A phenylalanine in a surface loop marked this site on an SCP domain-containing protein from Aspergillus, along with a strand and several other loops.

Target sequence: MDSNGLFPFITTVSAKLHYVELYSPLTMDTQDRSSVTPSASNMKPIEWDEGLATAAQQLADSCKFEHNRAGQNLYEGSDPADLVKQAIDAWHNEHKDYNYDSNTCGPNAICGHYTQVVWADSSKVGMAVSSRKCESGMYIVVANYDPVGNYAGEKPYKQQ

Starting minibinder, 94 residues: MLSFEELKKLVKKAVKAQIRSKNSDSKKLIKKAEKLEKELLKEFKGRKLSEEEKEELEDIIVEVLKKYVYFGKEDKQVRKKAKKILEYRLKKAE

Backbone model:
Amino acid sequence: MDSNGLFPFITTVSAKLHYVELYSPLTMDTQDRSSVTPSASNMKPIEWDEGLATAAQQLADSCKFEHNRAGQNLYEGSDPADLVKQAIDAWHNEHKDYNYDSNTCGPNAICGHYTQVVWADSSKVGMAVSSRKCESGMYIVVANYDPVGNYAGEKPYKQQ
Amino acid sequence: MLSFEELKKLVKKAVKAQIRSKNSDSKKLIKKAEKLEKELLKEFKGRKLSEEEKEELEDIIVEVLKKYVYFGKEDKQVRKKAKKILEYRLKKAE
Repeated sequence: MDSNGLFPFITTVSAKLHYVELYSPLTMDTQDRSSVTPSASNMKPIEWDEGLATAAQQLADSCKFEHNRAGQNLYEGSDPADLVKQAIDAWHNEHKDYNYDSNTCGPNAICGHYTQVVWADSSKVGMAVSSRKCESGMYIVVANYDPVGNYAGEKPYKQQ
Repeated sequence: MLSFEELKKLVKKAVKAQIRSKNSDSKKLIKKAEKLEKELLKEFKGRKLSEEEKEELEDIIVEVLKKYVYFGKEDKQVRKKAKKILEYRLKKAE
């Protein structure tokens, strides 16, 4: 059986394009993790986890913009175009307020979304967007990471 | 000038809106956060807060931070950040 899950459905180009879109969040997280400054010596590869994605979908579809577990990043937006990219960019942009050498975040800033994205031991991610616009006028994006990161007093990764 | 109970509600709304606006593309939410911040700074200007009142405001900020940023973290760990957030605003209002 050489259809090994890639082509048993054989809606060739359409399936391929949809498949790339499904893994776009993973590609972006992988790129963010590989490009940290300072460089990391221990950044684990990050893989997609369907269980984390299913849990992310359940929270996103609840339309409650609040955490229900540790190891979770949230974003909300009104424009569904590029919403996942917007979320990941917003989380990553917190690096601008983060000081790796001192492991501190600017006094009026939040850096915990960035540090979770680049948490070296977090080897799994699952992400989802709410299937509809919530009553707030927003879609919700949820990303779940495992193992959970952001332990107090710990840096997200070891410097090379 | 708001009562202290009304001030607590404003602090909760302002900090919540600031966090959400940083994780949103919504111009409406950004404007709400800016409006609430201005209102909060006006209420802090010239107001003397007892240490007990500061602790109550910190408790509110800890609640917000645990809900939207530091889920599952202990209050003691989050309170250090909450103090910085409150101090920043008190100083900015001067």

The structures, like each verdict on whether a swap helped or hurt binding, were computed rather than measured.

In the starting model, binder R20 and Y68 lay against that phenylalanine, F65. Binder residues 23 to 25 followed the target strand around E76, the end of helix 3 met target E66 and H67, and helix 4 reached the target loop from G106 to A109. Each mutant was made from the baseline, meaning the best design up to that point.

## Mutant 1: position 71

F71->G was predicted to stabilize the complex and became the baseline. The binder's loop phenylalanine had rested on target H67, N68, R69 and A70, whereas glycine made a main-chain hydrogen bond with A70. Removing the ring probably let the backbones approach each other. Elsewhere, binder Y88 gained contact with target P107, and binder K73 lost its hydrogen bond to target N150.

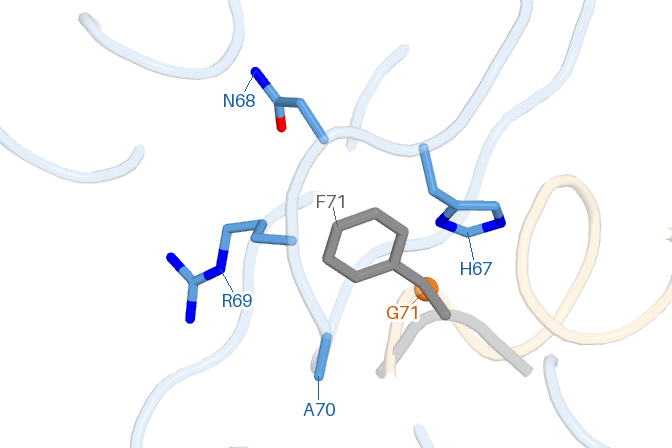
F71->G, with the old side chain in gray, the new residue in orange and target H67, N68, R69 and A70 in blue. Here and below, any dashes link polar atoms that lie close in one sampled model; the text counts only contacts that most of the models share.

## Mutant 2: positions 23, 25 and 68

N23->S + D25->T + Y68->F was predicted to destabilize the complex. Binder S23 and F68 kept their predecessors' contacts. T25 held the backbone bond to target E76 and leaned on Y75, but lacked aspartate's packing against G77 and hydrogen bonding to S78. That loss was a plausible cause, though no swap was tested alone.

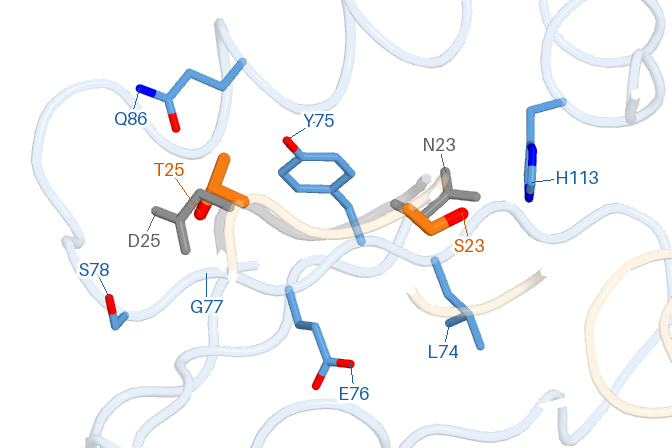
N23->S and D25->T beside target Y75, E76, G77 and S78.

## Mutant 3: positions 30, 71 and 77

For I30->K + G71->P + Q77->M, the prediction was a less stable complex. Binder position 30 had no lasting target contact either way, and M77 met target A152 as glutamine had. P71 touched target H67, R69 and A70 but gave up the backbone bond to A70, while binder V69 lost its bond to H67. Proline, rigid and without an amide hydrogen, may have disrupted this pairing by more than new contacts from binder S24 and K73 could repay.

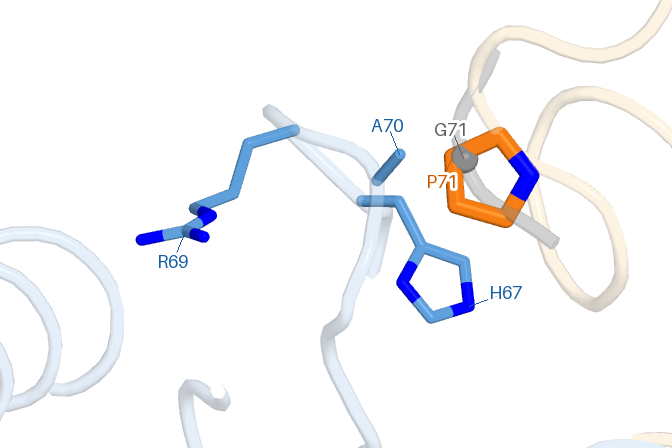
G71->P with target H67, R69 and A70.

## Mutant 4: position 69

V69->R was predicted to destabilize the complex severely. The valine, on helix 3, had sat against target I110 and H113 while its backbone bonded to H67. The mutant could not be placed reliably, so its contacts were unknown, but a long, charged side chain probably fitted poorly where a compact, nonpolar one had been.

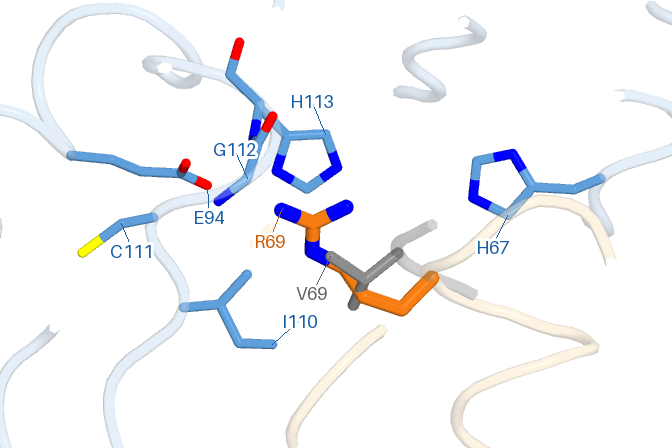
V69->R among target H67, E94, I110 and H113.

## Mutant 5: positions 68, 69 and 81

Y68->L + V69->L + K81->Q brought a large predicted destabilization, with no dependable binding mode. In the baseline, binder Y68 had covered target F65 and E66, V69 had met target I110 and H113, and K81 had bonded to the target backbone at G106 and A109. The leucines kept hydrophobic character but changed shape at adjacent interface positions, which may have spoiled the fit. This mutant alone could not separate the swaps.

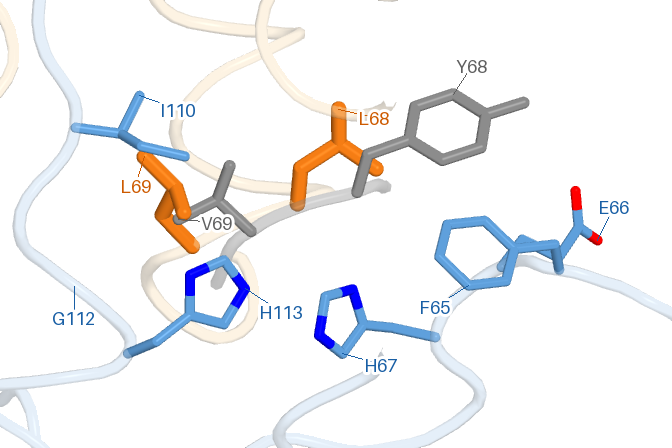
Y68->L and V69->L near target F65, E66, I110 and H113.

## Mutant 6: position 81

K81->Q alone was predicted to leave stability about unchanged, and the baseline kept lysine. Glutamine reproduced the hydrogen bonds to the backbone of target G106 and A109, suggesting that a donor mattered here more than a charge. Added packing by binder I19, S24 and V69 brought no clear benefit. The result pointed to one or both leucines as the trouble in mutant 5.

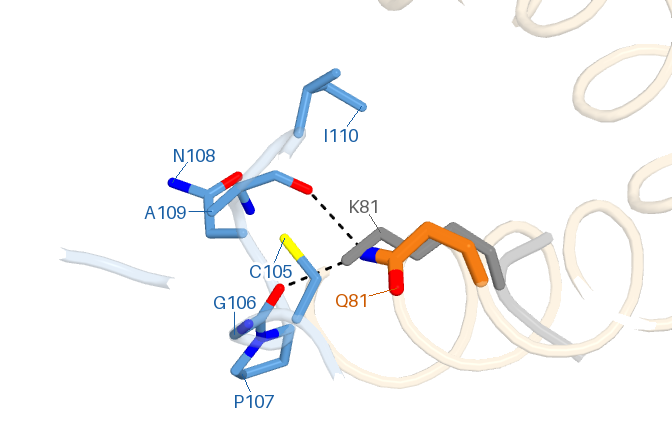
K81->Q against the target loop from C105 to I110.

## Mutant 7: positions 67 and 70

Together, K67->R + Y70->L were predicted to destabilize the complex greatly. Binder K67 had formed a salt bridge with target E66 and a main-chain bond with H67, while binder Y70 had rested on target G112. No trustworthy arrangement emerged for the mutant. Since arginine preserved the charge, its bulkier tip or the missing aromatic ring could have been responsible.

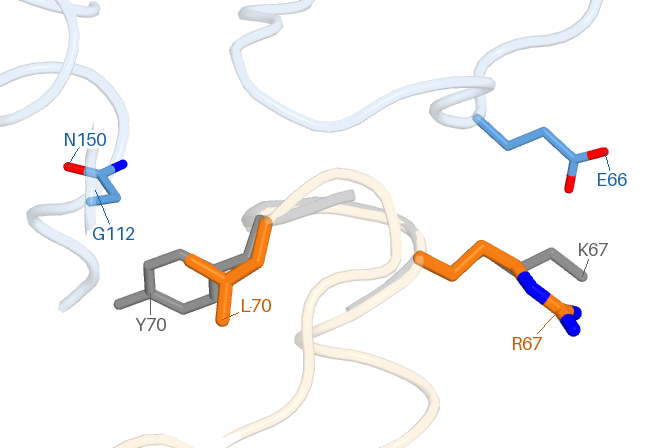
K67->R and Y70->L with target E66, G112 and N150.

## Mutant 8: positions 68 and 70

Y68->F + Y70->F lowered the predicted stability of the complex. Binder F68 retained its contacts with target E66 and H67 but left F65. Binder F70 came off target G112 and only grazed H67 and A70. Although binder D25 gained a bond to the backbone of target D79, the tyrosine hydroxyls, or one of them, seemed to have helped seat the rings.

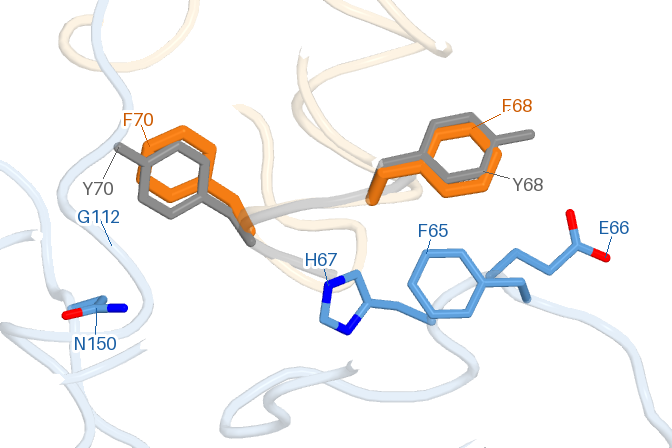
Y68->F and Y70->F beside target F65, E66, H67 and G112.

## Mutant 9: positions 25, 84 and 89

With D25->V + K84->S + R89->Y, the complex was predicted to be much less stable, and its geometry was uncertain. Valine could not supply the side-chain hydrogen bonds that binder D25 had made to target S78. On helix 4, K84 had only brushed target T104 and P107, while R89 had bonded to target N108. Polar links were thus probably lost in separate regions, with each swap's share unknown.

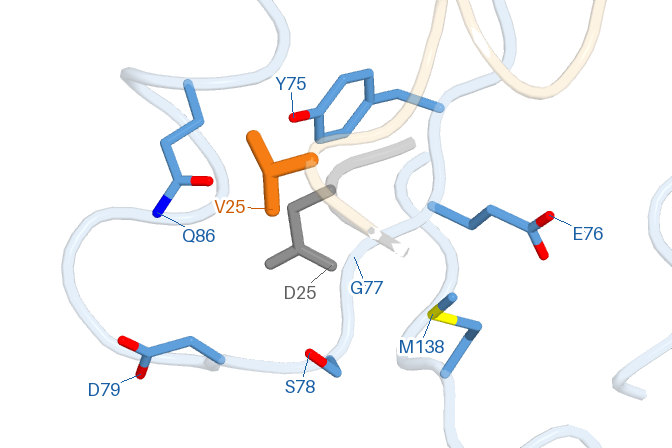
D25->V near target E76, G77, S78 and D79.

## Mutant 10: position 19

I19->T was predicted to destabilize the complex sharply. The isoleucine had made only glancing contact with target I110, and the mutant had no reliable placement, so the contacts did not explain an effect this large. Threonine, more polar and less suited to a helix, may have unsettled the binder's own helix 1.

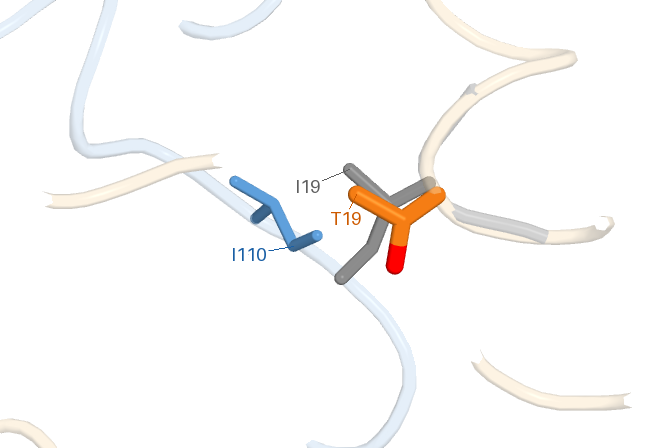
I19->T next to target I110.

## Mutant 11: position 20

R20->F destabilized the modelled complex. Arginine had both lain against target F65 and formed a salt bridge with E76. Phenylalanine instead met target H67 and R69, with the binder docked differently. Arginine's combination of a long aliphatic stem and a charged tip probably helped set the original orientation.

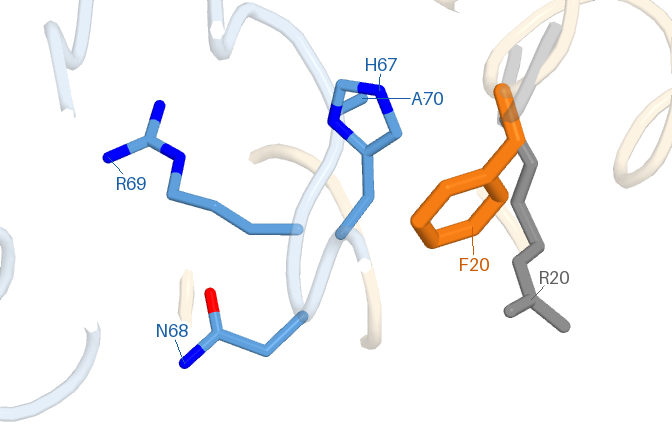
R20->F with target H67, N68, R69 and A70, the old binder laid onto the new pose.

## Mutant 12: positions 23, 58 and 89

N23->I + E58->I + R89->I was predicted to stabilize the complex, and all three swaps entered the baseline. Binder I23 kept asparagine's contact with target Y75 and backbone bond to E76, and also reached F65 and H113. Binder position 58 made no persistent target contact before or after, and I89 forfeited the bond to target N108.

Nearby, binder I19 and K22 settled against target I110. Binder Y68 gained a backbone bond to target H113 but left E66, and binder V69 lost its bond to target H67. Nonpolar packing by I23 among aromatic rings was the likeliest source of the gain, although that swap was not isolated.

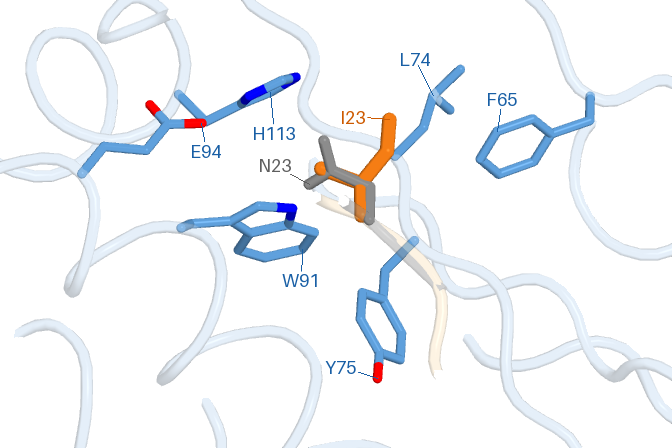
N23->I among target F65, Y75, W91 and H113.

## Mutant 13: position 23

I23->S caused a steep fall in predicted stability and left no credible docked structure. Small, polar serine presumably could not span target F65, Y75 and H113 as isoleucine had. Serine had still allowed docking in mutant 2, however, so its cost may have depended on the rest of the binder.

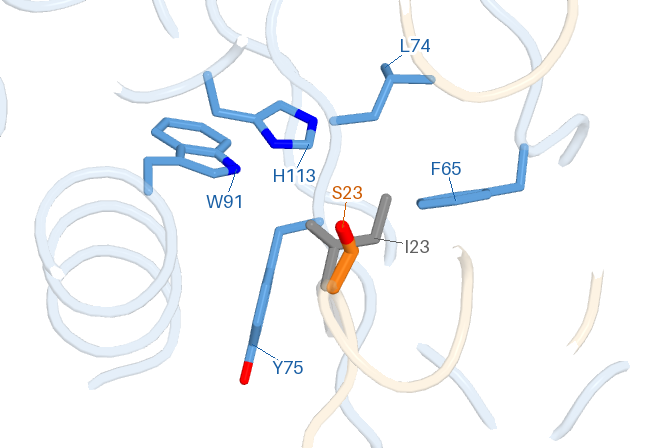
I23->S with target F65, L74, Y75, W91 and H113.

## Mutant 14: position 25

D25->L was predicted to destabilize the complex heavily, with no well-defined placement. Aspartate had bonded through its backbone to target Y75 and E76, lain against G77, and hydrogen-bonded to both the backbone and side chain of S78. Leucine has similar branching but no polar tip. With the threonine and valine mutants, this suggested that the carboxylate's hold on S78 mattered.

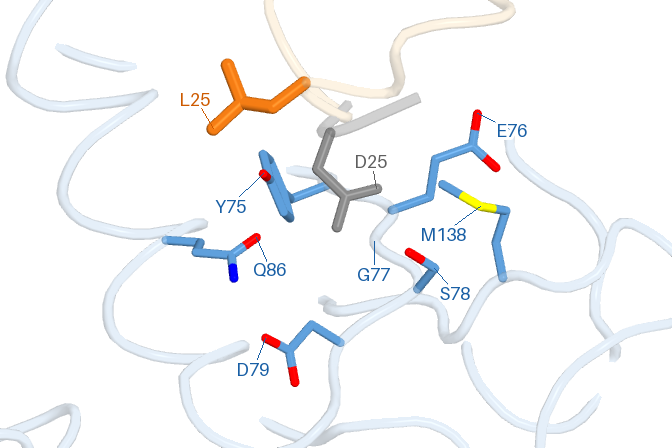
D25->L beside target Y75, E76, G77 and S78, the mutant laid onto the earlier design's pose.

## Mutant 15: positions 81 and 89

K81->Q + I89->R was predicted to stabilize the complex and was carried forward. Binder Q81 maintained the bonds to target G106 and A109, and the restored R89 regained target N108. Binder V69 recovered its bond to target H67 as G71 lost one there, K73 met target A70, and K84 bonded to the backbone of target C105. Because K81->Q had been neutral earlier, arginine's return was the more likely cause, though the baseline had since changed.

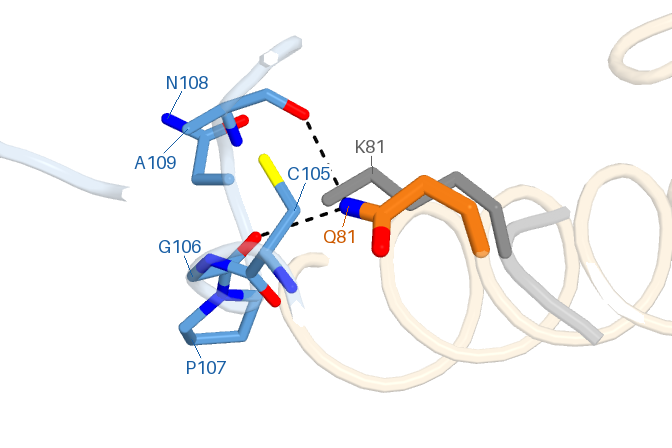
K81->Q alongside the target loop from C105 to A109.

## What the predictions favored

The best design carried N23->I + E58->I + F71->G + K81->Q. It had a confidently modelled interface and was predicted to form a far more stable complex than the starting binder.

Final sequence: MLSFEELKKLVKKAVKAQIRSKISDSKKLIKKAEKLEKELLKEFKGRKLSEEEKEELIDIIVEVLKKYVYGGKEDKQVRKQAKKILEYRLKKAE

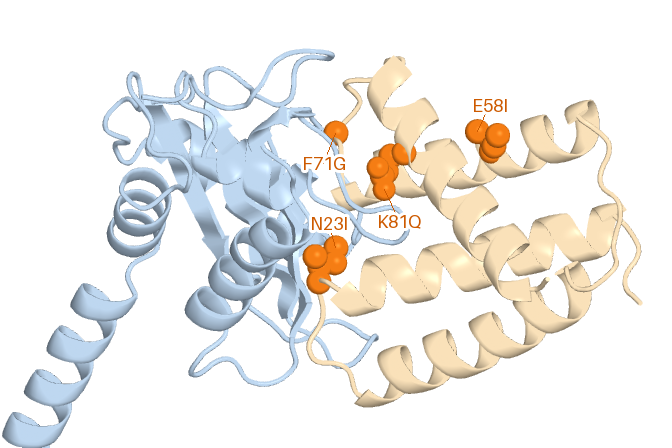
The whole final complex, with the target pale blue, the binder pale orange and side chains that differ from the start as orange spheres.

The predictions favored a nonpolar center flanked by hydrogen bonds, often to the target's backbone. At the center, binder I23 met target F65, Y75 and H113, and compact V69 met target I110, G112 and H113. Around them, the preferred binder residues were arginine at 20 for target F65 and E76, aspartate at 25 for target S78, and glycine at 71 for backbone pairing with target A70. On helix 4, either lysine or glutamine served as the donor at 81, and arginine at 89 appeared useful for reaching target N108.

The results also supported keeping binder I19 and, less certainly because they changed only in combinations, K67, Y68 and Y70. Binder I58 had no demonstrated role. The predictions argued against small polar residues at 19 or 23, an aromatic replacement at 20, nonpolar residues at 25, arginine at 69, and bulk or rigidity at 71. Even conservative swaps across binder positions 67 to 70 fared poorly in the combinations tried.